The target is a chromosome organization and biogenesis-related protein from Trichosporon asahii var. asahii.

Target sequence: MADPSSSGSGPRQLPVNLFTRSDSYAIPQSTYFIPADWRRFQLSELINKVLGHGGDSGVAPVPFDFVVEGEVLRGSLENWVKRHRGDDEETAISIEYMQSVMPPTEAGRWEQEDWVSGISLQRKG

Starting nanobody, numbered sequentially along the chain: EVQLVESGGGLVQPGGSLRLSCAASGFTIDDYAIAWFRQAPGKEREGVSGIYPLFDSPYYADSVKGRFTISSDNAKNTVYLQMNSLRPEDTAVYYCARIPLLGGRLDDPSAVDYWGKGTLVTVSS

All structures and changes in binding described here are computed predictions, unconfirmed by experiment.

## Variant 1: CDR2 and CDR3

The binder's leucine 54 changes to methionine, serine 57 to aspartate, arginine 105 to proline and leucine 106 to glutamine. Originally, Leu54 lies against target Lys49, Ser57 hydrogen-bonds to target Trp38, Arg105 rests on target Phe33, and Leu106 grazes target Gln13.

Predicted affinity falls, so the starting sequence remains the working design. The variant cannot be placed reliably on the target, and no single mutation can be blamed.

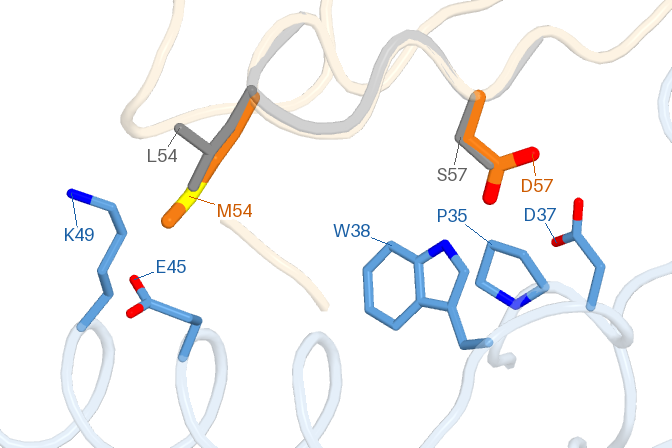
Serine 57 to aspartate and leucine 54 to methionine, overlaid on the earlier pose, with old side chains gray, new ones orange and target residues, including Trp38 and Lys49, blue. Dashes in these pictures mark polar contacts in a single prediction; only those that persist from model to model count as bonds in the text.

## Variant 2: all three loops

Aspartate 31 changes to glutamate, leucine 54 to phenylalanine, phenylalanine 55 to tyrosine and leucine 106 to tyrosine. Asp31 forms a salt bridge with target Lys49, which Leu54 also touches. Phe55 covers target Trp38, Gln42 and Glu45, while Leu106 skims target Gln13.

The variant underperforms badly in silico and has no dependable pose. Every replacement is larger than the original, so crowding is a possible cause.

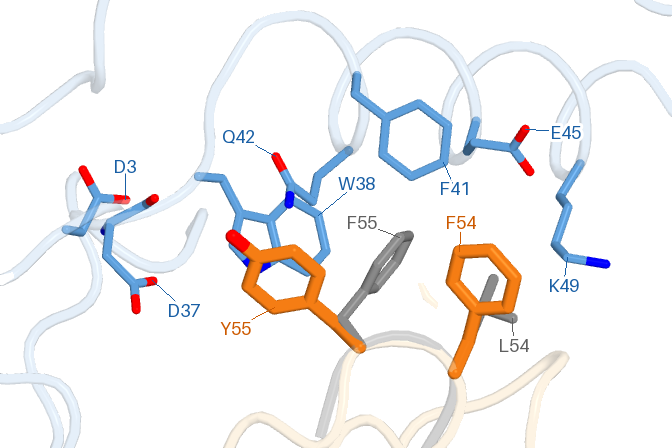
Phenylalanine 55 to tyrosine and leucine 54 to phenylalanine, overlaid on the earlier pose near target Trp38, Glu45 and Lys49.

## Variant 3: position 30

In CDR1, aspartate 30 changes to serine. The aspartate only just reaches target Lys49.

Predicted affinity is about unchanged, and the mutation is not adopted. Serine makes the same glancing contact, which suggests that a negative charge here contributes little.

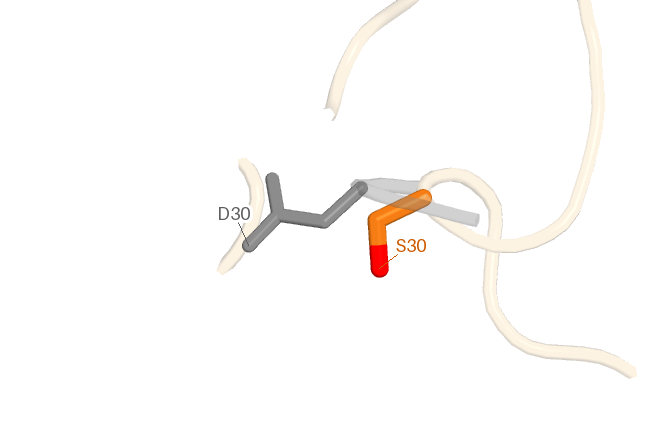
Aspartate 30 to serine, with no target residue near enough to draw.

## Variant 4: position 54

Leucine 54, which leans on target Lys49, changes to lysine.

Predicted binding is weaker, and the binder's placement becomes uncertain. Leucine can lie along the hydrocarbon stem of the target's lysine, whereas a second lysine probably brings like charges together.

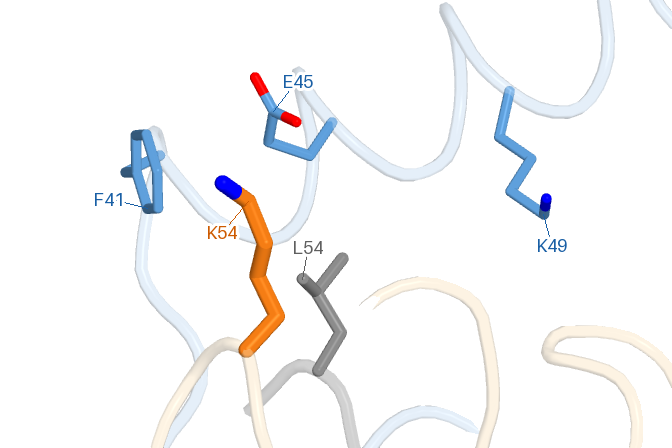
Leucine 54 to lysine, beside target Phe41, Glu45 and Lys49.

## Variant 5: position 55

Phenylalanine 55 changes to leucine. The ring sits against target Trp38 and the helix residues Gln42 and Glu45.

Predicted affinity rises sharply, and this becomes the working design. Leu55 touches the same target residues, but the binder's pose shifts. A smaller side chain that is still hydrophobic may let the surfaces fit together better, although the contacts at this position do not explain so large a gain.

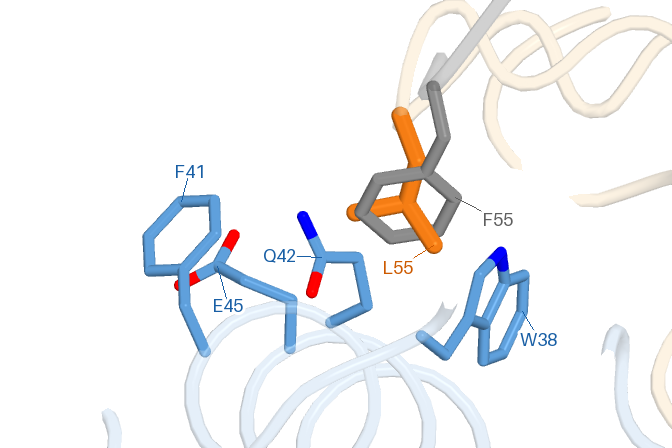
Phenylalanine 55 to leucine, with target Trp38, Gln42 and Glu45.

## Variant 6: all three loops

Aspartate 30 changes to leucine, tyrosine 52 to glutamate, leucine 101 to isoleucine and leucine 102 to phenylalanine. Asp30 brushes target Lys49, and Tyr52 lies against target Pro35 and Trp38. Both leucines meet target Leu46 and Val50, with Leu101 also reaching target Lys49 and Leu102 target Tyr32.

Predicted binding is much weaker, with no reliable pose. Adding charge to one hydrophobic contact and reshaping another could both be costly, but their effects cannot be separated here.

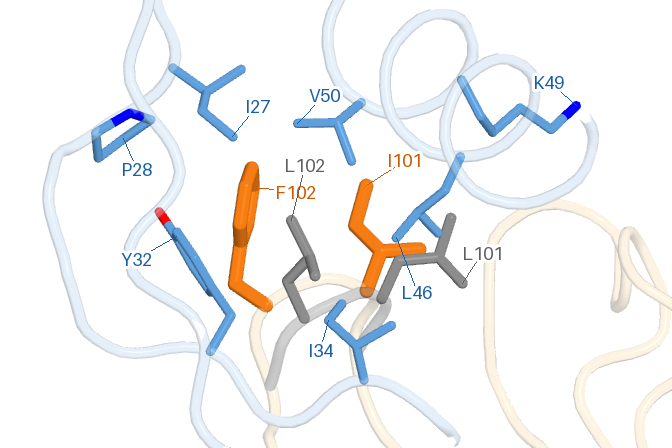
Leucine 102 to phenylalanine and leucine 101 to isoleucine, overlaid on the earlier pose near target Tyr32, Leu46 and Val50.

## Variant 7: position 102

Leucine 102, nestled among target Tyr32, Leu46 and Val50, changes to tryptophan.

Predicted affinity falls steeply, and no convincing complex emerges. Hydrophobicity alone seems insufficient: this site probably accommodates leucine but lacks room for a rigid indole ring.

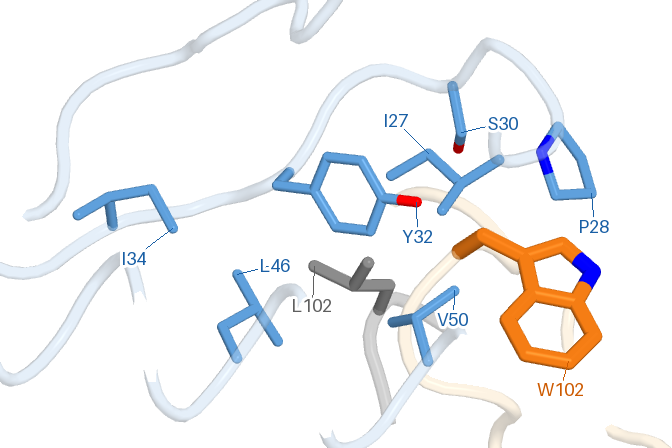
Leucine 102 to tryptophan, with target Tyr32, Leu46 and Val50.

## Variant 8: CDR2 and CDR3

Tyrosine 52 changes to glutamate, leucine 55 to methionine, tyrosine 59 to tryptophan and leucine 106 to proline. Tyr52 contacts target Pro35 and Trp38, and Leu55 contacts target Trp38, Gln42 and Glu45. Tyr59 and Leu106 lightly touch target Pro11 and Gln13, respectively.

In silico, the variant greatly underperforms the working design, and its pose is unresolved. It shares Glu52 with variant 6, which makes that mutation a suspect, though neither variant isolates it.

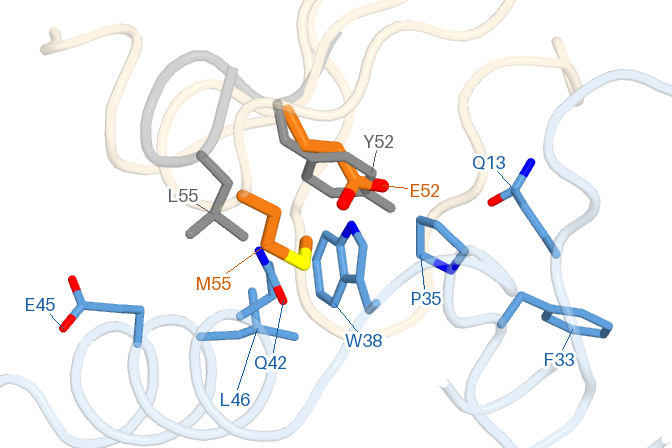
Leucine 55 to methionine and tyrosine 52 to glutamate, overlaid on the earlier pose near target Pro35, Trp38 and Gln42.

## Variant 9: position 52

Tyrosine 52 changes to histidine. The tyrosine rests against the rings of target Pro35 and Trp38.

Predicted binding is far weaker, and the binder has no well-defined placement. Histidine is aromatic but smaller and more polar, so this patch likely favors a broad, largely nonpolar face. That reading also fits both variants carrying Glu52.

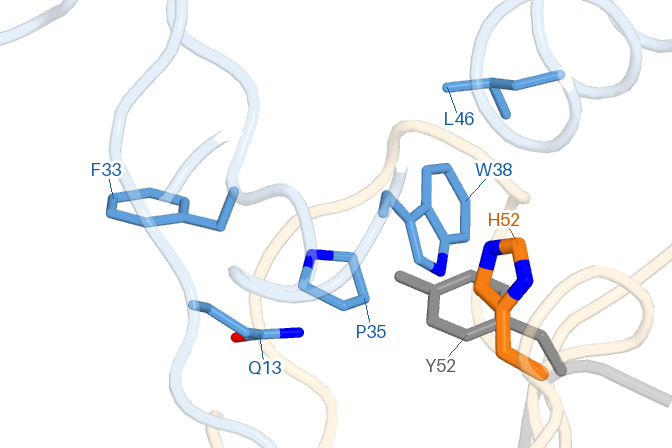
Tyrosine 52 to histidine, with target Phe33, Pro35 and Trp38.

## Variant 10: position 55

Leucine 55, in contact with target Trp38, Gln42 and Glu45, changes to glutamate.

Predicted affinity falls a long way, leaving no trustworthy pose. Glutamate probably gives up nonpolar contact while putting negative charge beside target Glu45. Taken with variant 5, this suggests that the position favors both modest size and hydrophobicity.

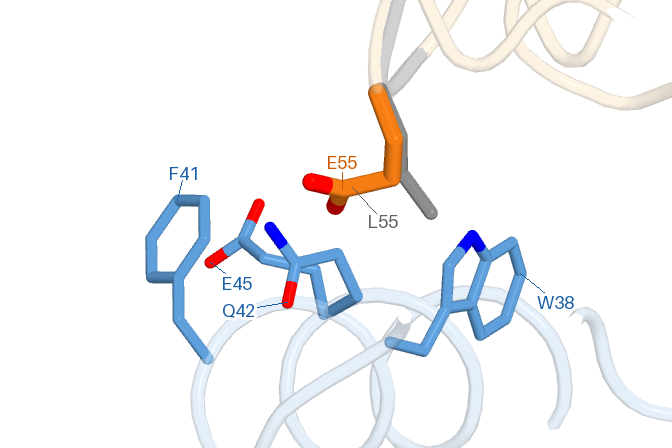
Leucine 55 to glutamate, overlaid on the earlier pose near target Trp38, Gln42 and Glu45.

## Variant 11: CDR2 and CDR3

Serine 57 changes to threonine, leucine 102 to glycine, arginine 105 to proline and leucine 106 to glutamate. Ser57 touches and hydrogen-bonds to target Trp38, and Leu102 sits among target Tyr32, Leu46 and Val50. Arg105 lies on target Phe33, while Leu106 grazes target Gln13.

The variant underperforms by a wide margin in silico, and its contacts cannot be assigned. Removing the Leu102 side chain plausibly empties a hydrophobic site, though the other mutations may contribute.

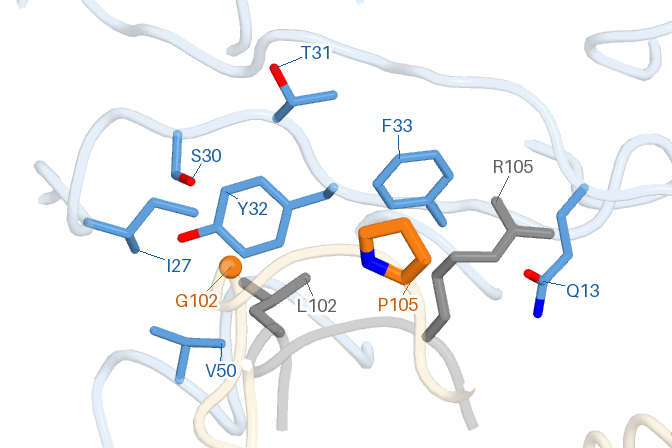
Leucine 102 to glycine and arginine 105 to proline, with target Tyr32, Phe33 and Val50.

## Variant 12: position 104

In CDR3, glycine 104 changes to proline. The glycine has only marginal contact with target Gln13.

Predicted binding is much stronger, and Pro104 joins Leu55 in the working design. The proline itself merely brushes target Phe33, but the binder's neighboring Gly103 gains a backbone-to-backbone hydrogen bond with that strand residue. Proline restricts backbone rotation, so it probably holds the loop in a shape that pairs with the strand. A mutation can thus matter through its neighbors.

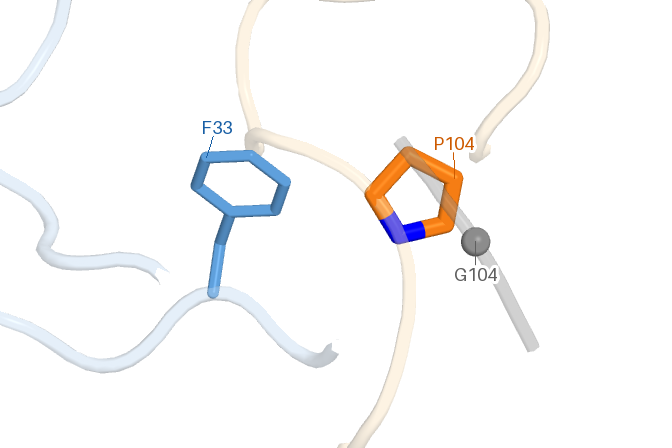
Glycine 104 to proline, beside target Phe33.

## Variant 13: all three loops

Aspartate 30 changes to serine, serine 57 to tryptophan, tyrosine 59 to leucine and isoleucine 99 to valine. Asp30 skims target Lys49, Ser57 touches and hydrogen-bonds to target Trp38, and Tyr59 rests on target Pro11. Ile99 has no persistent target contact.

The variant outperforms the working design in silico, and all four mutations are carried forward. Trp57 hydrogen-bonds to target Asp37 and spreads across target Asp37, Trp38 and Gln42. Leu59 reaches target Pro35 as well as Pro11, and Arg105 replaces Leu106 in lying against target Gln13. Ser30 stays peripheral and Val99 makes no lasting contact, so broader coverage by CDR2 is the likeliest explanation, though no mutation is isolated.

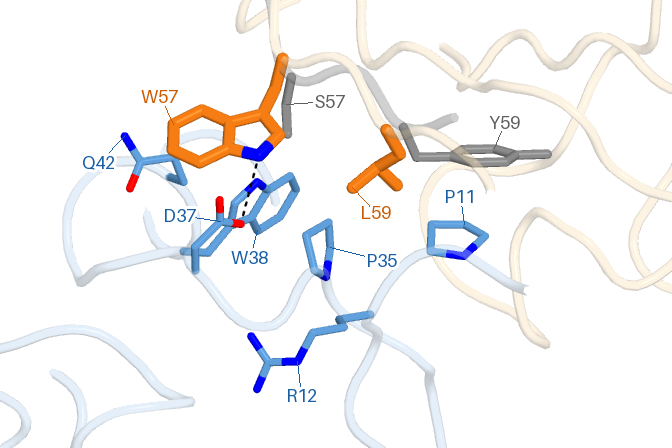
Serine 57 to tryptophan and tyrosine 59 to leucine, with target Pro11, Pro35, Asp37 and Trp38.

## Variant 14: position 107

Aspartate 107, which sits against target Pro11, changes to glutamate.

Predicted affinity holds roughly steady, and the working design keeps Asp107. Glu107 has no stable target contact, and Arg105 loses both its hydrogen bond to the target's Pro11 backbone and its contact with target Gln13. Meanwhile, Tyr52 gains a hydrogen bond to that glutamine. These changes may offset one another, or each may matter little.

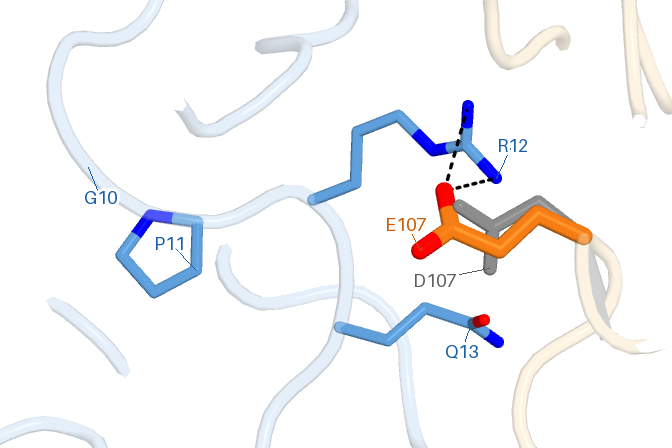
Aspartate 107 to glutamate, with target Pro11, Arg12 and Gln13.

## Variant 15: position 57

Tryptophan 57 changes to leucine. The tryptophan covers target Asp37, Trp38 and Gln42 and hydrogen-bonds to the aspartate.

Predicted affinity falls, so Trp57 stays. Leucine still touches target Trp38 and Gln42 but loses Asp37 altogether. The indole's reach and its ability to donate a hydrogen bond probably both help, which supports a role for Trp57 in variant 13.

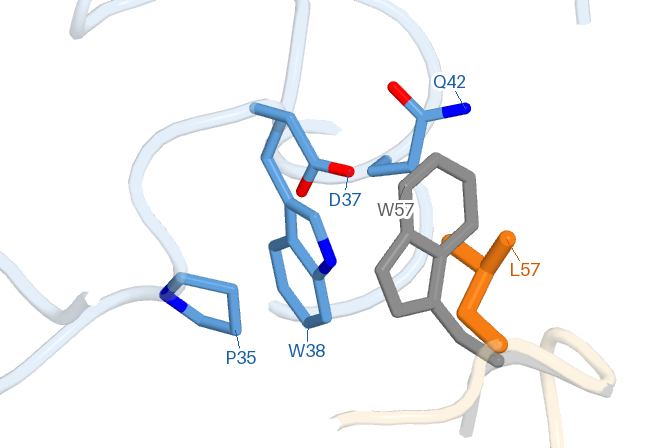
Tryptophan 57 to leucine, with target Asp37, Trp38 and Gln42.

## Variant 16: CDR2 and CDR3

Leucine 54 changes to histidine, tryptophan 57 to serine, leucine 59 to tyrosine and arginine 105 to alanine. Leu54 meets target Glu45 and Lys49, Trp57 covers target Asp37, Trp38 and Gln42, and Leu59 bridges target Pro11 and Pro35. Arg105 touches target Gln13 and Phe33 and hydrogen-bonds to the target's Pro11 backbone.

Predicted binding is far weaker, and the working design stands. On the target, His54 keeps only Lys49, Ser57 only hydrogen-bonds to Trp38, Tyr59 scarcely reaches Pro11, and Ala105 retains only Phe33. Leu106 again lies against target Gln13, but framework Asp62 loses its backbone hydrogen bond with target Ser9. The decline probably reflects an interface thinned in several places.

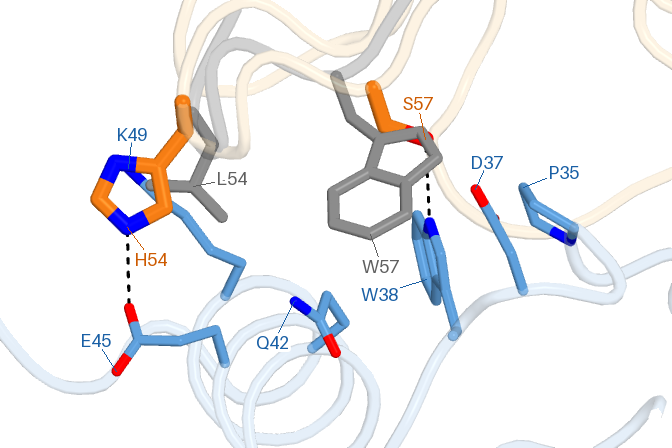
Tryptophan 57 to serine and leucine 54 to histidine, with target Asp37, Trp38, Glu45 and Lys49.

## What the target wants

The best design is variant 13, with far stronger predicted binding than the start. It differs from the starting nanobody by Ser30, Leu55, Trp57, Leu59, Val99 and Pro104.

Final sequence: EVQLVESGGGLVQPGGSLRLSCAASGFTISDYAIAWFRQAPGKEREGVSGIYPLLDWPLYADSVKGRFTISSDNAKNTVYLQMNSLRPEDTAVYYCARVPLLGPRLDDPSAVDYWGKGTLVTVSS

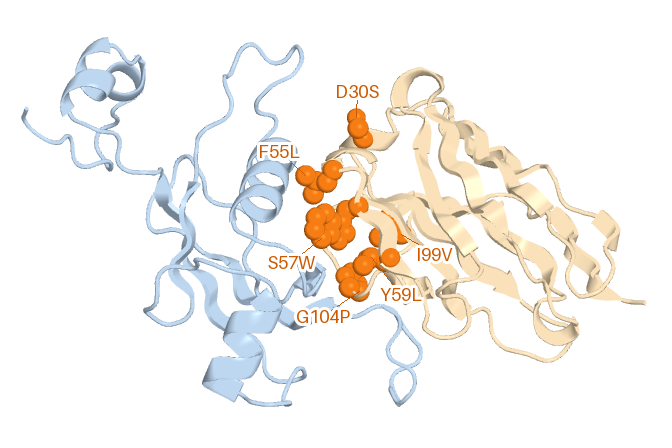
The final complex, with the target pale blue, the binder pale orange and side chains that differ from the start as orange spheres.

Around target Pro35 and Trp38, the predictions favor a largely nonpolar CDR2 surface: a broad aromatic ring at binder position 52, a compact leucine at 55, and a tryptophan at 57 that reaches target Asp37. Leu59 extends this surface, though it is never tested alone.

Along the target helix, the favored design places leucines at 54, 101 and 102, with Asp31 forming a salt bridge to target Lys49. In CDR3, the predictions favor proline at 104, apparently because it helps Gly103 pair with the backbone of target Phe33. Binder Asp62 and residues 105 to 107 engage the target's N-terminal stretch, while positions 30 and 107 tolerate the single mutations tried.

The predictions argue against positive charge at binder position 54, negative charge or an aromatic ring at 55, a smaller polar residue at 52, and a bulky ring at 102. They favor matching size to each site: tryptophan raises predicted affinity relative to leucine at 57, yet lowers it sharply at 102.